Interviewer: The target is a MerR family transcriptional regulator from Alphaproteobacteria, with this sequence: MKISEIAERTGLTISAIRYYEMSEICPPIARDPDGTRVFSPTDLDWLLLLSSLRKTGMPTAEMQRFAALYRRGNETVPDRKQMLIAHAERLRERRAELENCADLLRRKLARYDEIIEGAGCA

The starting minibinder has this sequence: SAEVDAAFKEIIAKLREMARKLRAGESASDEEFFALVEEGNKALAGDPDKKAQFQAIANEVMDLFLSQ

A model of the two together, with the target as the first chain:
Amino acid sequence: MKISEIAERTGLTISAIRYYEMSEICPPIARDPDGTRVFSPTDLDWLLLLSSLRKTGMPTAEMQRFAALYRRGNETVPDRKQMLIAHAERLRERRAELENCADLLRRKLARYDEIIEGAGCA
Amino acid sequence: SAEVDAAFKEIIAKLREMARKLRAGESASDEEFFALVEEGNKALAGDPDKKAQFQAIANEVMDLFLSQ
């Protein structure tokens, strides 16, 4: 798979994918004889995980730490688990905030409907 | 070494200026950014402390690019 297909399938920008390789967030990507990146199915699976973490707000520095732990193998699984638990907690908090905002908007719209209906239409 | 110290200071200054531009809503060249990251990876490979500081700022600039 070439970088454009990876970007399409992961939702990552080409710039992000390049940076992740340069910063060891993604392992070195194989190259064909022309020097073009060729991504394996394993590379895609890893980048899909990184895309999900990024889309849900994980900063690049945290993703870098997670990748560094992953490369050390199973001895770091407890540390990696704690990172994902903390990330999940932040997601839960963001969801609650969005729900509160949606509730406020719903109440405001209902009030405006009352005002419009009370004004009547000739 | 003096050469590593000079490279570190120059790279950091350029990355901080990119971060300032991006926070201000100005554009910054992603090709210039990648050139700085490549230069920093090469120049700082032998100095873990400076490399870590460089990576922290590069990660911040990347987050700013992605938030545009």

Designer: However plausible, the structures and binding effects that follow are computed predictions, not measurements.

Interviewer: What does L66Q do in the binder's helix 3?

Designer: It is predicted to be harmless, with no real gain. L66 rests against the target's R54. Glutamine keeps that contact, and its amide adds hydrogen bonds to target Y20 and R54. A polar side chain looks well suited here, but the new bonds bring no advantage in this variant, so the starting design remains the parent sequence.

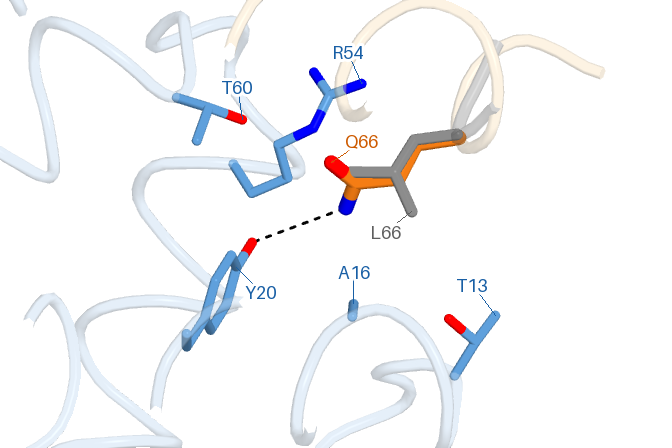
L66Q is shown near target Y20 and R54, with the old side chain in gray, the new one in orange and target residues in blue. The close-ups each come from a single predicted structure, whose polar contacts are dashed; the text goes by what most predictions agree on, which may be fewer bonds.

Interviewer: And D63H, on the same helix?

Designer: That mutation is predicted to be very harmful. D63 forms a salt bridge with the target's R54 and hydrogen bonds to the backbone and side chain of target T60. Histidine cannot be placed reliably, so its contacts are unknown. It is bulkier and lacks the negative charge, which probably makes it a poor substitute. D63 stays.

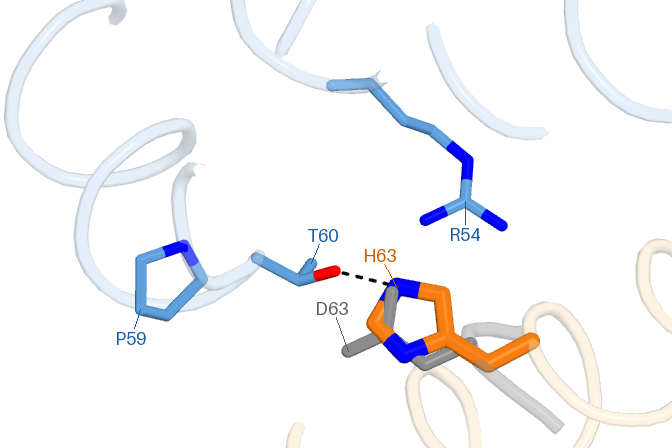
D63H is shown with target R54, P59 and T60.

Interviewer: How does F34V fare, in helix 2?

Designer: It is predicted to be helpful. F34 lies against the target's S15, R18, Y19 and M22, and valine keeps all but Y19. Elsewhere, binder D30 settles against target S15, while binder N59 loses touch with target A61. This patch may accommodate an aliphatic side chain more easily than an aromatic ring. F34V joins the parent sequence.

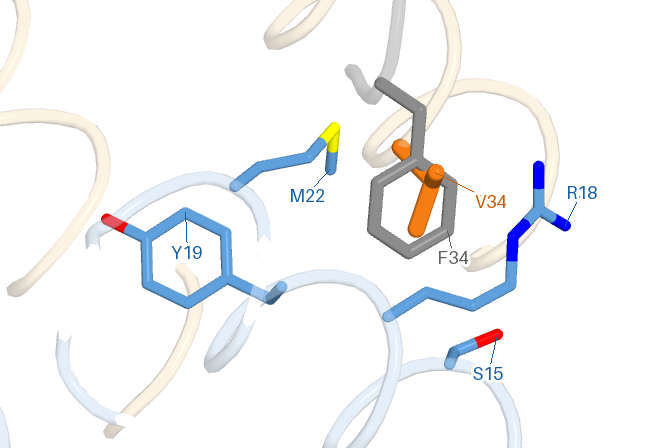
F34V is shown beside target S15, R18, Y19 and M22.

Interviewer: What about L66Q with V34 in place?

Designer: This time it is predicted to be helpful. As before, glutamine preserves leucine's contact with target R54 and adds hydrogen bonds to target Y20 and R54. Binder D63 also comes to rest against target P59. The contacts don't clearly explain why the same bonds pay off only now, but a mutation's value can depend on the surrounding sequence. Q66 is carried forward.

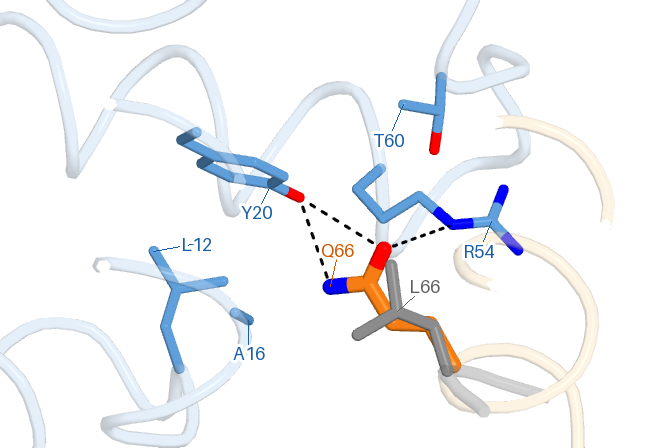
L66Q is shown among target L12, A16, Y20, R54 and T60.

Interviewer: What comes of V34L+E38R, both in helix 2?

Designer: Together they are predicted to be helpful. Leucine keeps valine's contacts with target S15, R18 and M22 and also reaches target Y19. At binder position 38, contact with target M22 persists, but a salt bridge to target R18 gives way to neighbouring positive charges, normally a liability. Meanwhile, binder E31 gains a salt bridge to that arginine, and binder N41 a hydrogen bond to the backbone of target M22. This variant alone cannot divide the credit, and both mutations enter the parent sequence.

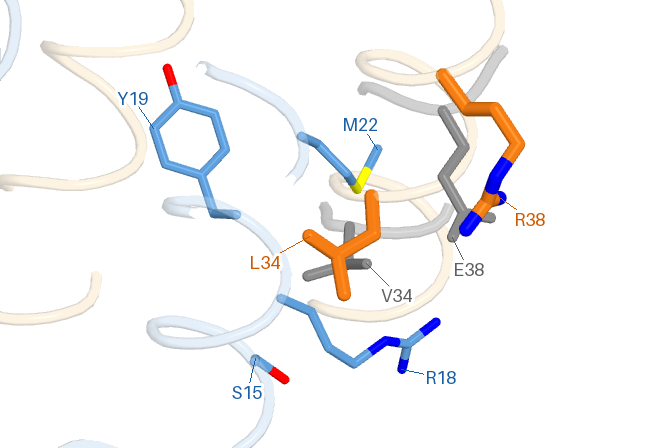
V34L+E38R is shown with target S15, R18, Y19 and M22.

Interviewer: What happens with A13P, in helix 1?

Designer: The prediction is neutral. Neither alanine nor proline makes lasting contact with the target here, which probably explains the indifference. Proline tends to disrupt helices, so this is no general licence to put it in one. The parent sequence keeps A13.

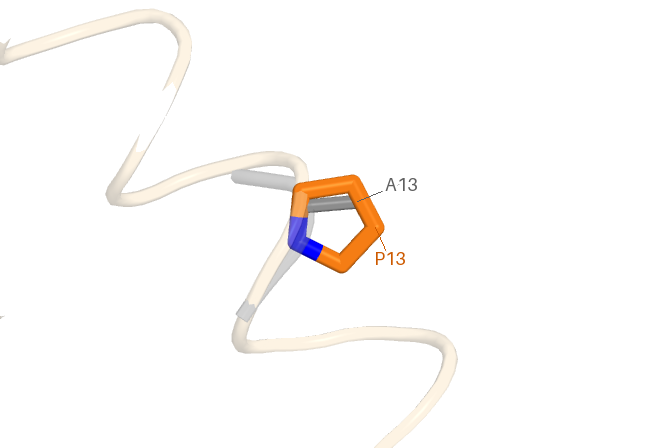
A13P is shown with no target residue close enough to be drawn.

Interviewer: And L34Y, back in helix 2?

Designer: Tyrosine is predicted to be strongly harmful. It hydrogen bonds to the side chain and backbone of target S15 and still touches target R18 and M22, but it loses leucine's contact with target Y19. Binder D30 also stops nestling against target S15. Losing the Y19 contact cannot be the whole story, since valine lacks it too. Taken with F34V, this suggests that a large ring fits poorly here, even with added hydrogen bonds. L34 is retained.

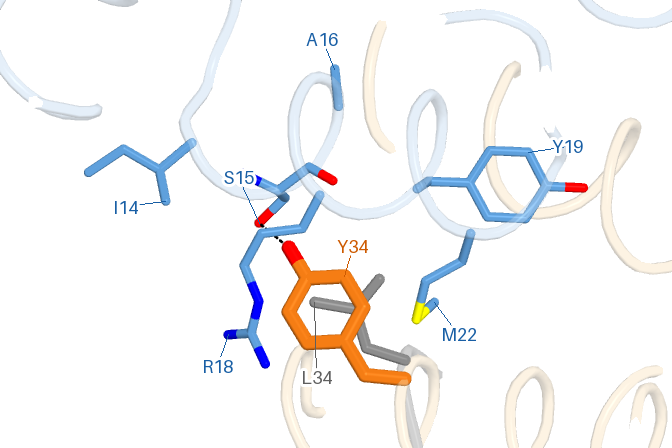
L34Y is shown near target S15, R18, Y19 and M22.

Interviewer: What is the effect of A58F+M62G in helix 3?

Designer: The pair is predicted to be very harmful. In the parent sequence, A58 touches the target's Y19, and M62 lies against target A16 and Y19. Neither replacement has a dependable modelled position. Phenylalanine might crowd the tyrosine, while glycine removes a hydrophobic side chain and may loosen the helix. Either or both could be responsible, and neither is kept.

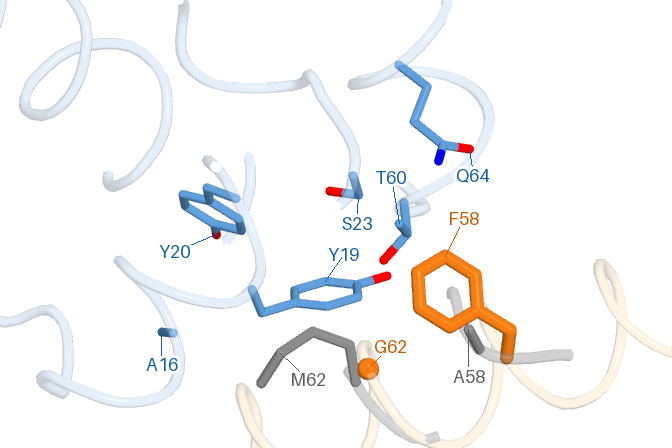
A58F+M62G is shown with target A16, Y19, Y20, S23, T60 and Q64.

Interviewer: How about S67D, in the loop at the binder's end?

Designer: It is predicted to be harmless, though no better. Serine has no stable target contact, whereas aspartate forms a salt bridge with target R54. Binder L34 also loses contact with target M22. The bridge may add little because binder D63 already pairs with that arginine. S67 stays.

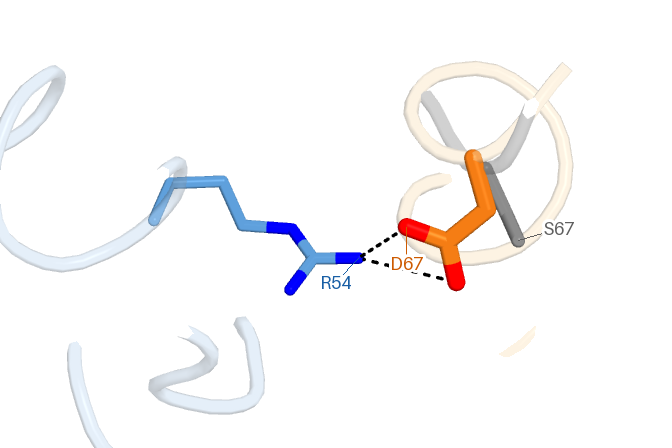
S67D is shown beside target R54.

Interviewer: What does R38L+M62V do, across helices 2 and 3?

Designer: This variant is predicted to be severely harmful. Leucine removes the positive charge beside target R18 and still touches target M22, although binder L34 no longer does. Valine keeps methionine's contact with target Y19 but trades target A16 for T60. With both changed at once, the damage cannot be assigned to either. The parent sequence is unchanged.

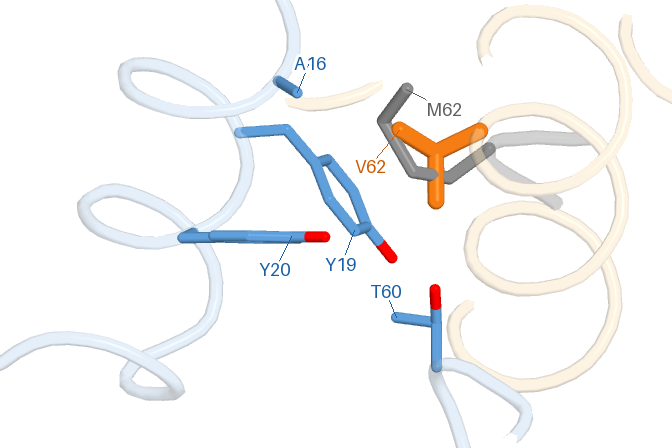
The M62V mutation of this pair is shown with target A16, Y19, Y20 and T60.

Interviewer: And V37L, in helix 2?

Designer: It is predicted to be very harmful. Valine and leucine both sit against the target's Y19 and M22, so the differences lie elsewhere. Binder Q55 and the backbone of binder A58 gain hydrogen bonds to target Y19, and Q55 also meets target Q64. However, binder D63 loses its salt bridge and backbone hydrogen bond to target R54. The longer side chain may shift how the binder sits, at the expense of that pairing. V37 remains.

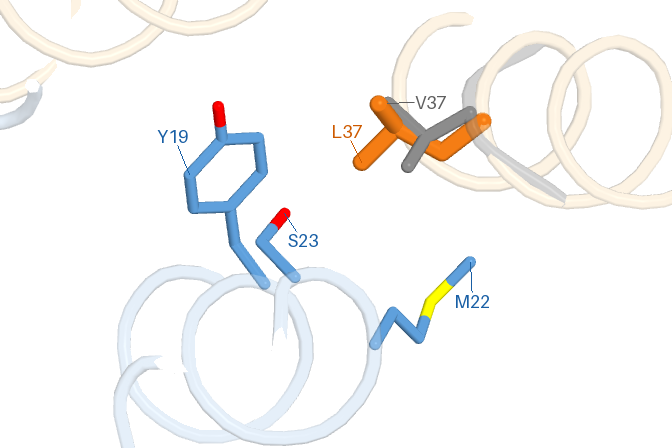
V37L is shown near target Y19, M22 and S23.

Interviewer: What does R38L do by itself?

Designer: Alone, it is predicted to be harmless, without being an improvement. The like charge beside target R18 disappears, but leucine only grazes target M22, which arginine lies against, and binder L34 loses that contact too. These effects may cancel. The result casts suspicion on M62V in the earlier pair. The parent sequence keeps R38.

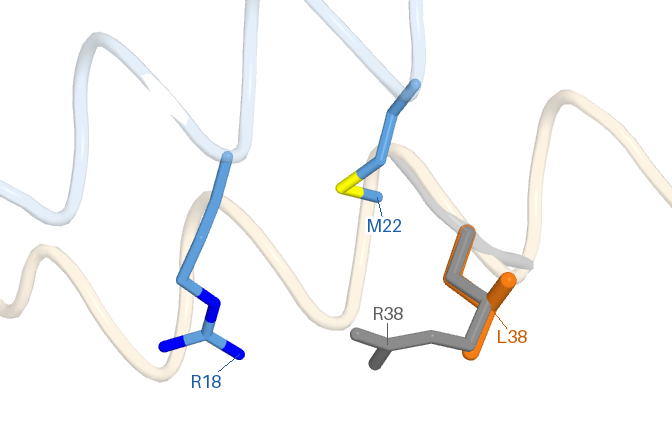
R38L is shown with target R18 and M22.

Interviewer: And R38E, which restores the starting residue?

Designer: The reversal is predicted to be neutral. Glutamate removes the positive charge near target R18, but its earlier salt bridge does not reappear, and it only brushes target M22. This variant amounts to V34L without E38R, so the leucine probably accounts for that pair's benefit. R38 stays, though the position seems tolerant.

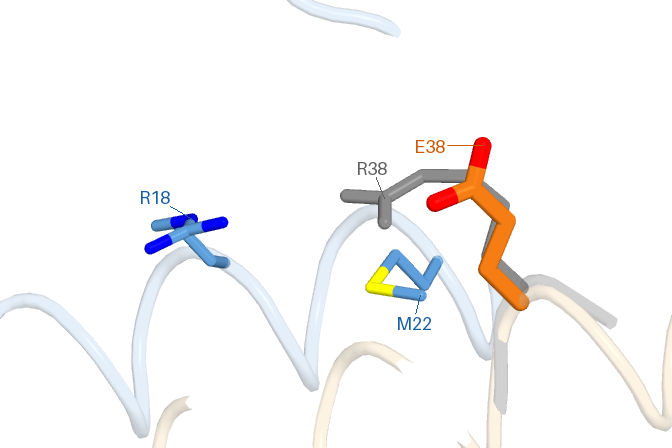
R38E is shown beside target R18 and M22.

Interviewer: How does N59S turn out, in helix 3?

Designer: Serine is predicted to be highly harmful. N59 hydrogen bonds to the target's Y19 and Q64 and rests against its T60 and A61. Serine keeps the bond from its own backbone to target Y19, but its shorter side chain bonds to target R54 and T60 instead. Binder D63 loses hydrogen bonds to those same residues, while binder Q66 picks up contacts with target G11, L12 and T13. The polar network appears to rearrange into a less favorable form, so N59 is kept.

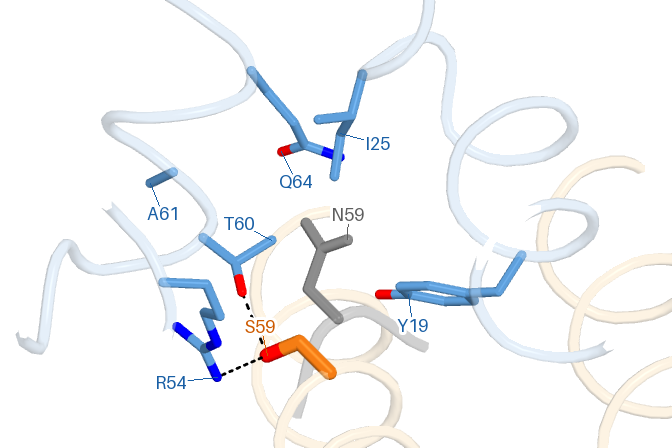
N59S is shown among target Y19, R54, T60, A61 and Q64.

Interviewer: What about M62V on its own?

Designer: It is predicted to be very harmful, enough to account for the result of R38L+M62V. Like methionine, valine touches target A16 and Y19. But binder N59 loses its hold on target A61 and Q64, and binder D63 loses its backbone hydrogen bond to target R54. New contacts, from N59 to target Y19 and from binder Q66 to target G11 and L12, do not compensate. Methionine's long, flexible side chain may seat helix 3 in a way that short, branched valine cannot. M62 stays.

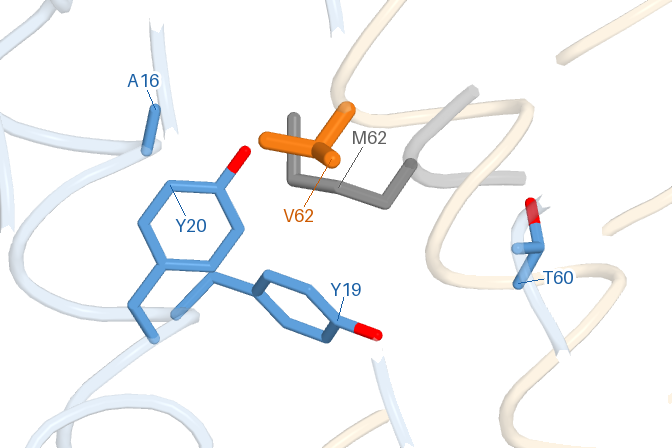
M62V is shown with target A16, Y19, Y20 and T60.

Interviewer: And D30E, in helix 2?

Designer: The swap is predicted to be harmless and leaves things about level. Both acids touch target S15 and hydrogen bond to it, so the extra length seems tolerated, although binder L34 loses contact with target M22. The parent sequence keeps D30.

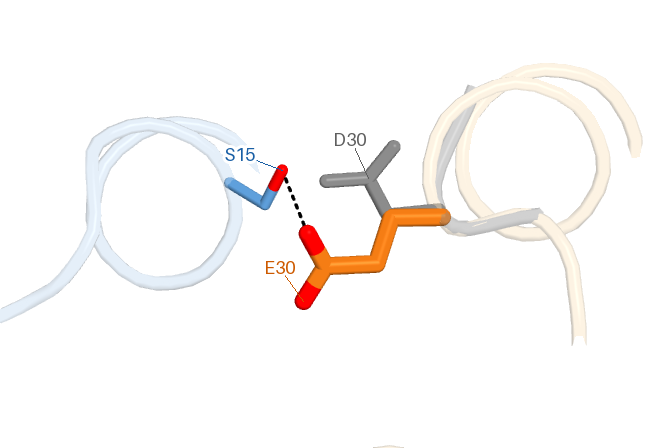
D30E is shown next to target S15.

Interviewer: Which design comes out best overall?

Designer: The one carrying F34L+E38R+L66Q, which is predicted to bind far better than the start. Its modelled interface is confident, and its sequence is: SAEVDAAFKEIIAKLREMARKLRAGESASDEEFLALVREGNKALAGDPDKKAQFQAIANEVMDLFQSQ

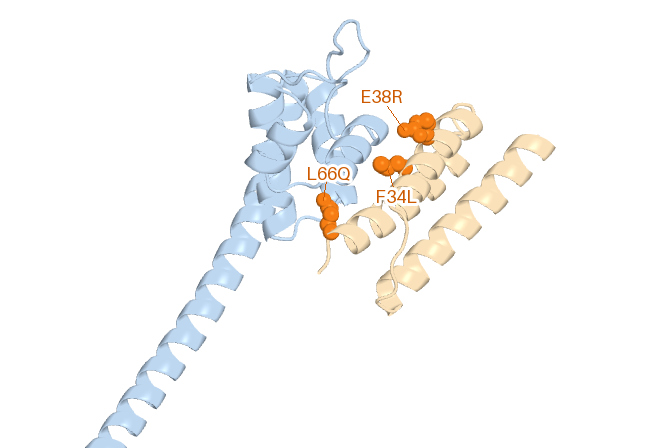
The whole final complex is shown with the target in pale blue, the binder in pale orange and the side chains that differ from the start as orange spheres.

Interviewer: So what does this target want from a binder?

Designer: The predictions favor closely fitted hydrophobic side chains around the target's Y19 and M22. On the binder, that means leucine at 34, valine at 37 and methionine at 62. Binder F33 and A58 also touch that tyrosine, though neither is varied alone.

Beside this patch, they favor a polar network on helix 3: asparagine at 59 for the target's Y19 and Q64, aspartate at 63 for its R54 and T60, and, depending on the surrounding sequence, glutamine at 66 for its Y20 and R54. Binder positions 13, 30, 38 and 67 tolerate the substitutions tried.

The predictions argue against an aromatic ring at binder position 34, leucine at 37, serine at 59, valine at 62, histidine at 63 and the A58F+M62G pair. Even a conservative mutation that adds hydrogen bonds can be costly in these models, particularly where the binder's D63 loses contacts with the target's R54 or T60.